Side-chain swaps in a minibinder against polyketide cyclase

The target is a polyketide cyclase, with this sequence: MSDIKEIANSFFEDCEVGKGWEVCKNYCLEDASFSSHAAPLLKTSTIEGYADWMQGVCSILPDCSYEIKSVTVDEDSKQVSFFAVFSGTHTEEGGPVPPTGLKGSVDYVYALEFSEDKIKHLTKIWNPHYFNKQIGWE

The starting binder, and the first parent sequence, is: MARVRRILFLKFGFVPPNIVDKIMEYFEENFGDLVEDLSDEEIEEILDELDDKYAAEDPEYAKLR

Predicted complex (target, then binder):
């Protein structure tokens, strides 16, 4: 059903530019869950926590941007998955080191599960070490 | 103490300032300059223990788990 694809695209666009939970909660169940095996998000278990983390990332990397390479819908399981590239330059304070001025890019996968027309779970998969080395954090 | 802050950020990302303050106070009170004798792995183990402790004590922080 194309409705979940439209909702997923809207959520992705709002969340991945750092609008935060106050904007992004409108797409989600109140207790929508999150998981990632990437180190900075290993203990983040809610979309609220993830959305706020992403807002912090965008404050440190204010030119943060994404390129969606593909979107796949599985109607039977009510899942929408994105294959995308994230880019940003470390120009602001608030990170693990003083601003480096370095730019990085990393592929990532972003899988949304729906309950009816609301997001119930987000899984994000990426290699943080690869990105961190590019921008001088590692 | 800059080393602890860096490892904390890389391990847990954005941690609320009140929790960061508690973590940094713990390292200052219990190690001070001796933190330089700890390996990164030892610091990470302590960070895991403190994270569990502070999540148990602070409902707002626990919600992010």
């Amino acid at each position: 059903m194309s409705d979940i694809k439209e909702i997923a695209n809207s959520f992705f666009e709002d969340c991945e530019v750092g609008k935060g939970w106050e904007v992004c909660k409108n797409y989600c169940l109140e207790d929508a869950s999150f998981s990632s095996h990437a180190a900075p998000l290993l203990k983040t278990s809610t979309i609220e926590g993830y959305a706020d983390w992403m807002q912090g990332v965008c404050s440190i990397l204010p030119d943060c941007s994404y390129e969606i390479k593909s979107v796949t819908v599985d109607e039977d399981s009510k899942q929408v998955s994105f294959f995308a590239v994230f880019s940003g330059t470390h120009t602001e304070e608030g990170g693990p080191v003083p601003p480096t001025g370095l730019k990085g890019s990393v592929d990532y996968v972003y899988a949304l599960e729906f309950s009816e027309d609301k997001i119930k779970h987000l899984t994000k998969i990426w290699n943080p070490h690869y990105f961190n080395k590019q921008i001088g954090w590692e | 103490m800059a080393r602890v802050r860096r490892i904390l950020f890389l391990k847990f990302g954005f941690v609320p300032p009140n929790i960061v303050d508690k973590i940094m106070e713990y390292f200052e009170e219990n190690f001070g300059d001796l933190v330089e004798d700890l390996s990164d792995e030892e610091i990470e183990e302590i960070l895991d223990e403190l994270d569990d402790k502070y999540a148990a004590e602070d409902p707002e922080y626990a919600k992010l788990r």

All structures and binding outcomes here are computed predictions, and none has been measured in an experiment.

The L10F/K63F mutant is predicted to bind the target far less avidly than the parent sequence. In the parent, L10 on the binder's first helix rests against target E138, while K63 on the fifth helix has no lasting partner. With phenylalanine at both positions, no reliable complex emerges. The ring may fit poorly at position 10, but either swap could be responsible, and both are dropped.

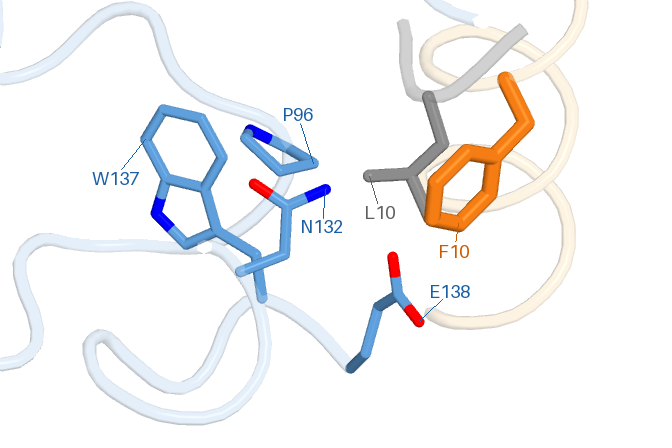
L10F near target P96, N132, W137 and E138, with the old side chain in gray, the new one in orange and target residues in blue. Throughout, dashed lines are the polar contacts of just the one model drawn; only those that persist from model to model count as bonds in the text.

For F12M/F14Y, the prediction is essentially no change from the parent. Binder F12, on the first helix, lies against target K43, whereas methionine only grazes target P40. In the following loop, F14 covers target W53, G56, V57 and I60, and the more polar tyrosine keeps just W53 and G56. New contacts from binder K63 to target T46 and binder L64 to target G49 may offset these losses. The parent stays.

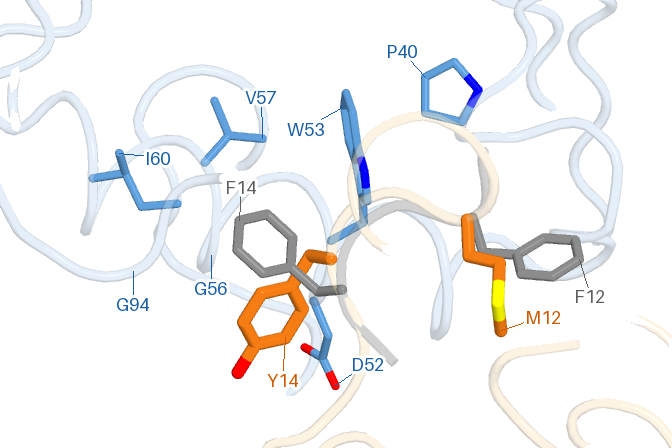
F12M and F14Y, with target residues including P40, W53, G56, V57 and I60.

What V20R/D48E produces is about the same predicted binding. Position 20, on the binder's second helix, makes no stable contact either way. On the fourth helix, the longer glutamate settles against target K43, which aspartate only brushed, and binder K63 and L64 both engage the target's own E48. These additions bring no clear benefit, and neither swap is kept.

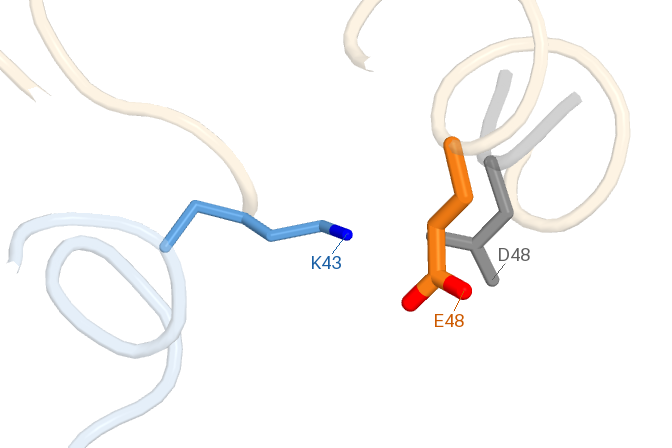
The binder's D48E swap beside target K43.

The G13A complex is expected to hold together about as tightly as the parent's. This loop glycine skims target P40 and W53, while alanine presses against W53 and forms a hydrogen bond between its backbone and that of P40. Next door, however, binder F14 lets go of target G56, V57 and I60. Gain and loss may cancel, and the parent keeps its glycine.

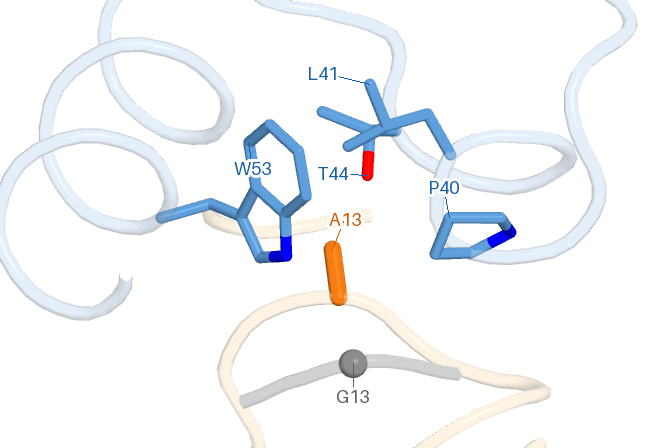
G13A among target P40, L41, T44 and W53.

Judged against the parent, the R65D variant's modelled hold is neither much firmer nor much looser. The binder's terminal arginine lies along target K43 and hydrogen-bonds through its backbone to target S45. Aspartate trades those contacts for a salt bridge to the positively charged K43, and binder R6 picks up target P96. It looks like an even exchange, and R65 stays.

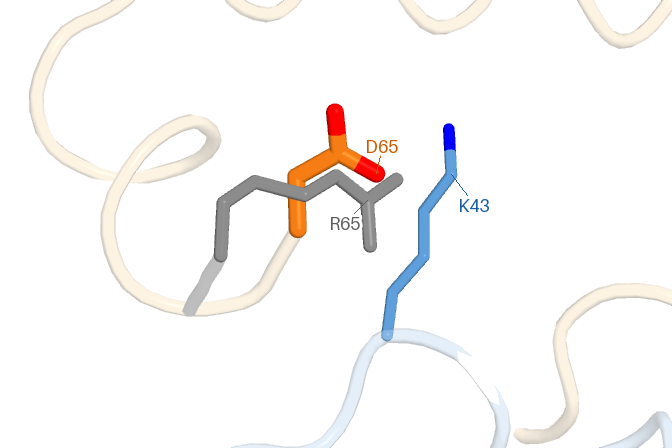
R65D beside target K43, with the old binder laid onto the new pose.

The K11E/E60K mutant is predicted to bind more avidly than the parent. Neither charge reversal adds a contact of its own: position 11 on the first helix still grazes target A39 and P40, and position 60 on the fifth has no steady partner. Elsewhere, the backbones of binder G13 and K63 gain hydrogen bonds to target P40 and T46, respectively. Binder F14 shifts from target G56 and V57 to target D52, and binder L10 leaves target E138. The new charge pattern may adjust how the binder sits, though neither swap can be credited alone. This design becomes the parent sequence.

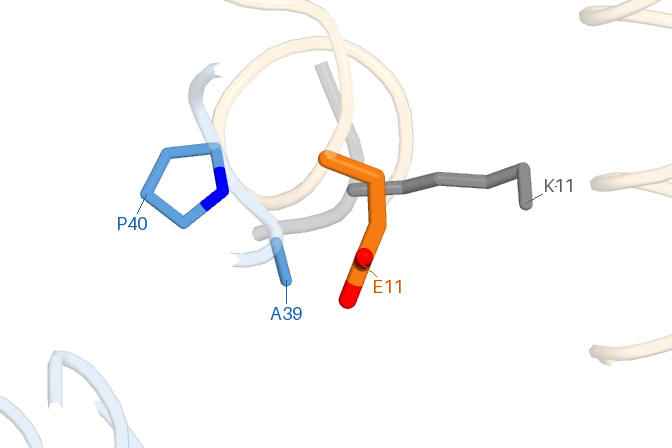
K11E near target A39 and P40.

For L10V/R65Q, the prediction is a large step back. In the new parent, L10 nestles against target P96 and W137, and R65 meets target K43 and S45. The variant cannot be placed on the target with confidence. Shorter, branched valine may not reach as leucine does, and glutamine lacks arginine's charge, but their effects cannot be separated. Both are discarded.

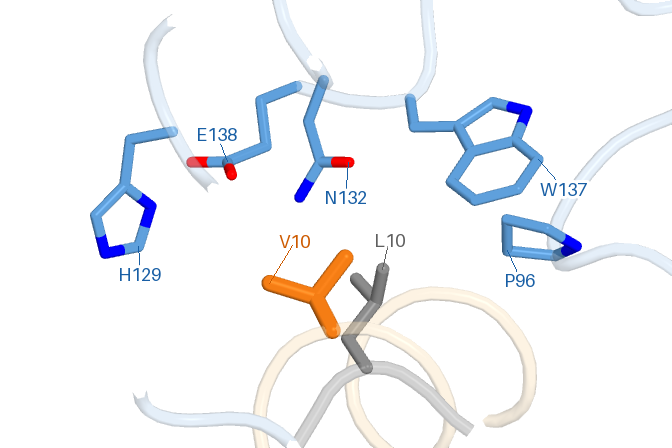
L10V with target P96, H129, N132, W137 and E138.

What F14P produces is tighter predicted binding. The binder's phenylalanine was touching target D52 and W53, while proline sits against W53, G56 and V57. The backbones of binder F12 and D48 gain hydrogen bonds to target W53 and K43, respectively, and binder L10 regains target E138, although the bond from binder G13 to target P40 goes. Proline's compact ring restricts the backbone, so it may steady the loop against this largely nonpolar patch. F14P joins the parent sequence.

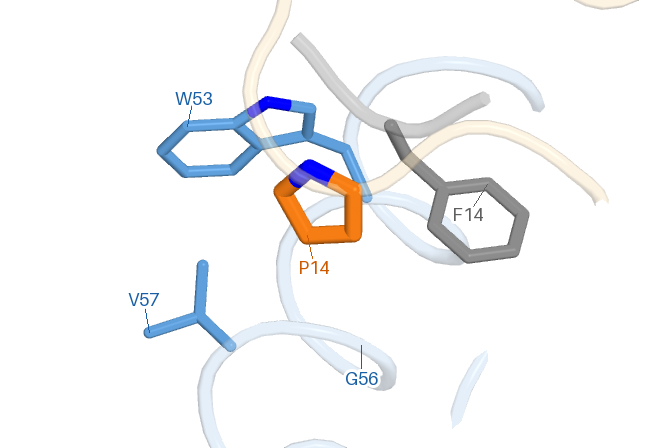
F14P with target W53, G56 and V57, the old binder laid onto the new pose.

The D51E complex is expected to be less tight than the parent's. Either acid at this fourth-helix position forms a salt bridge with target K43. With the longer one, though, binder R65 loses its hydrogen bond to target T44 and brings its positive charge close to K43. That repulsion may be part of the cost, and D51 is retained.

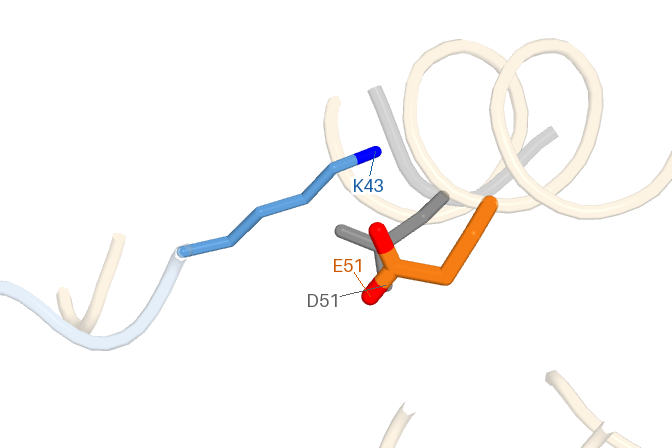
D51E beside target K43.

Against the parent, the D52A/R65Y variant's predicted hold is far looser. Alanine removes the salt bridge from binder D52, on the fourth helix, to target K43, and the backbone of binder D48 also loses its bond to that lysine. Tyrosine preserves the terminal contacts with target K43 and S45, but not the hydrogen bond to T44. Either swap, or both, could explain the drop, and neither is carried forward.

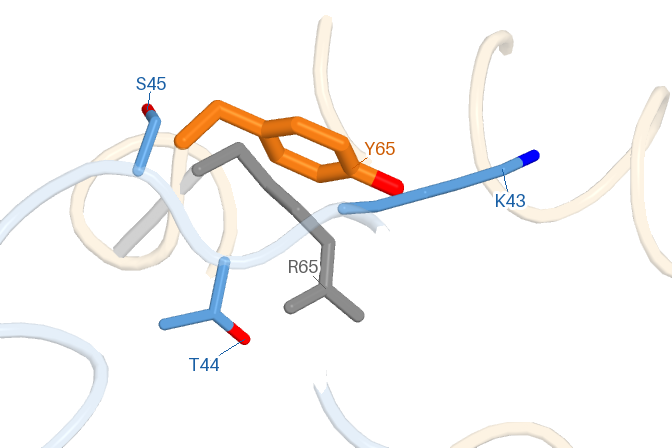
R65Y with target K43, T44 and S45.

The L10M mutant is predicted to bind less avidly than the parent. Leucine here contacts target W137 and E138, and methionine keeps both and adds P96, yet binder R65 loses its bond to target T44. That loss, or the cost of ordering a more flexible side chain, may outweigh the extra packing. Leucine stays.

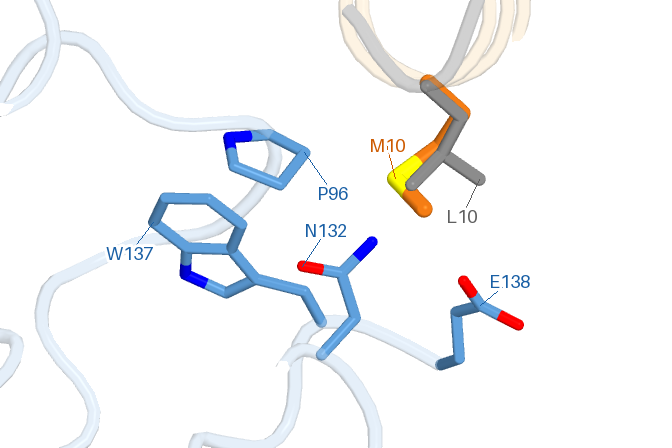
L10M near target P96, N132, W137 and E138.

For D52E, the computed result is no real change from the parent. Glutamate makes no lasting contact where aspartate paired with target K43. The lysine also loses its salt bridge with binder D51 and its hydrogen bond with the backbone of binder D48. The contacts do not explain why this is tolerated, but it suggests that the salt bridge from position 52 is dispensable. The parent is unchanged.

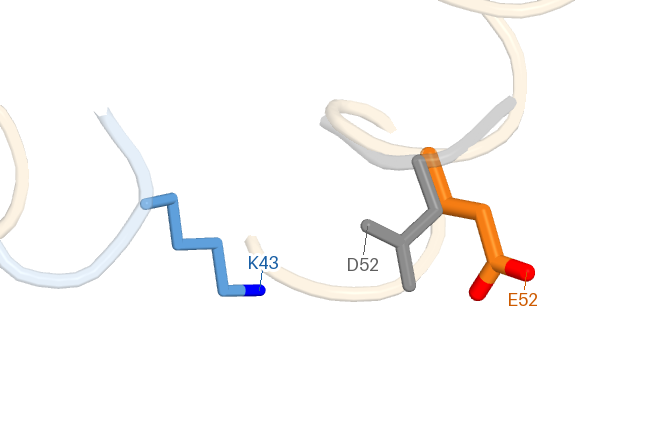
The binder's D52E swap with target K43.

What L10H/R65I produces is much weaker predicted binding, with no trustworthy bound arrangement. Histidine puts a polar ring where leucine met target W137 and E138. Isoleucine has no side-chain group that could replace arginine's hydrogen bond to target T44. Both are plausible liabilities, but this design isolates neither, and it is set aside.

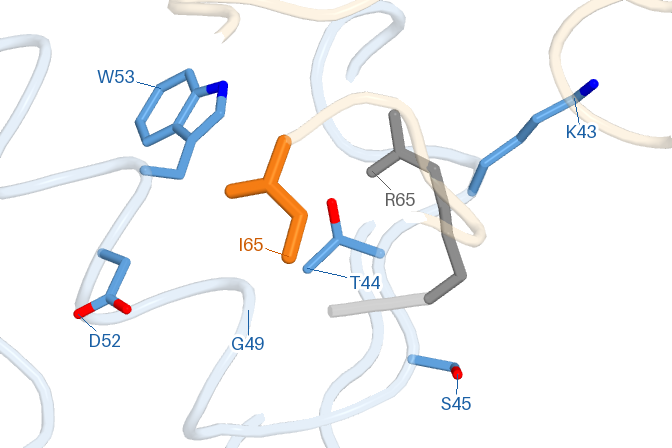
R65I with target residues including K43, T44 and S45, the variant laid onto the earlier design's pose.

The D48E complex is expected to be far less tight than the parent's. The binder's new glutamate keeps the salt bridge to target K43 but gives up the backbone hydrogen bond. As with D51E, binder R65 parts from target T44 and approaches the like charge of K43. The same swap was tolerated alongside V20R in the starting sequence, so its cost seems to depend on the rest of the binder. D48 remains.

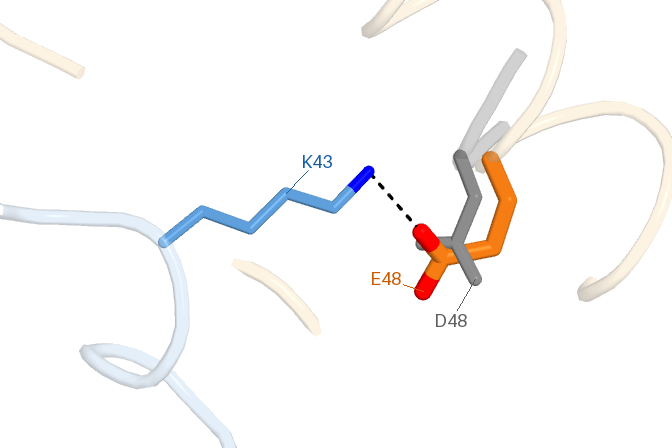
D48E on the binder, shown with target K43.

Compared with the parent, the R65E variant's modelled hold is far looser. Arginine was engaging target K43, T44 and S45, and with glutamate no dependable complex is found. An acid might seem a natural partner for K43, and R65D was harmless earlier. Perhaps this parent relies more on arginine's bond to T44, or the longer acid sits badly among the binder acids already around K43. The swap is dropped.

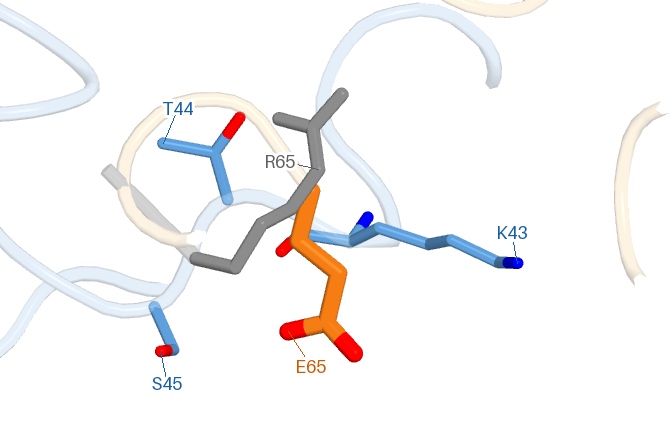
R65E with target K43, T44 and S45, the variant laid onto the earlier design's pose.

The E45A mutant is predicted to bind more avidly than the parent. Neither residue at this position on the binder's fourth helix stays in touch with the target. Binder R65 gains a backbone-to-backbone hydrogen bond with target S45, while binder D48 loses its salt bridge to target K43. The benefit appears indirect: alanine favors helices, and removing a charge may ease repulsion in this acidic stretch. E45A joins the parent sequence.

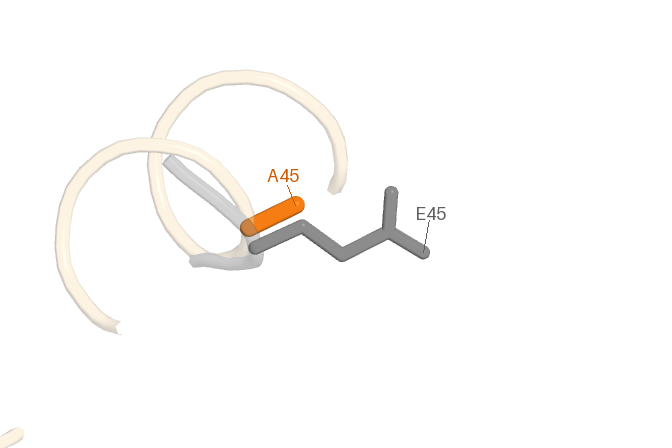
E45A, with no target residue close enough to be drawn.

For D52W, the prediction is a step back from the parent. Tryptophan gives up the salt bridge to target K43 and finds no steady contact in return. Binder D48 recovers its salt bridge to K43, but packing is lost between binder D51 and K43 and between binder L10 and target W137. Since glutamate lost the same bridge harmlessly, bulk or the missing negative charge is a likelier cause. The swap is not kept.

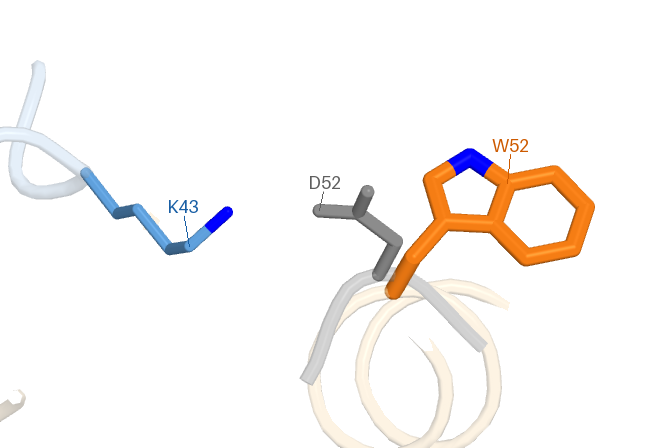
The binder's D52W swap with target K43.

The best design overall carries K11E/F14P/E45A/E60K and is predicted to bind far better than the start, with a confidently modelled interface. Its sequence is: MARVRRILFLEFGPVPPNIVDKIMEYFEENFGDLVEDLSDEEIEAILDELDDKYAAEDPKYAKLR

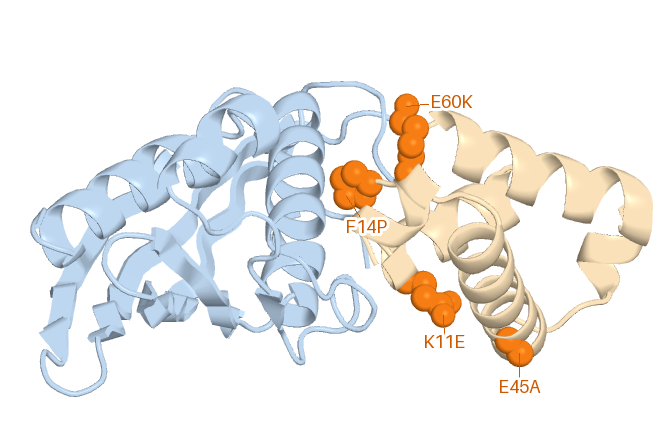
The whole final complex, with the target in pale blue, the binder in pale orange and the side chains that differ from the start as orange spheres.

The predictions favor a binder whose first helix lays nonpolar side chains, F9 and L10, against target P96 and W137, with binder R6 hydrogen-bonding to the W137 backbone. Leucine is preferred to methionine at position 10, while phenylalanine, valine and histidine fare badly there but appear only in paired swaps. In the next loop, proline at 14 suits target W53, G56 and V57. Outside the main contacts, the predictions favor alanine at 45 and the E11/K60 pair.

Around target K43, the favored arrangement is binder F12, short acids at 48, 51 and 52, and arginine at 65, which also bonds to target T44 and S45. Binder K63 and L64 extend this surface to target T46, E48 and G49. Once that arrangement is in place, the predictions argue against lengthening the binder's acids at 48 or 51, putting tryptophan at 52 (where glutamate is tolerated), or replacing R65, whose bond to target T44 disappears in several of the poorer designs.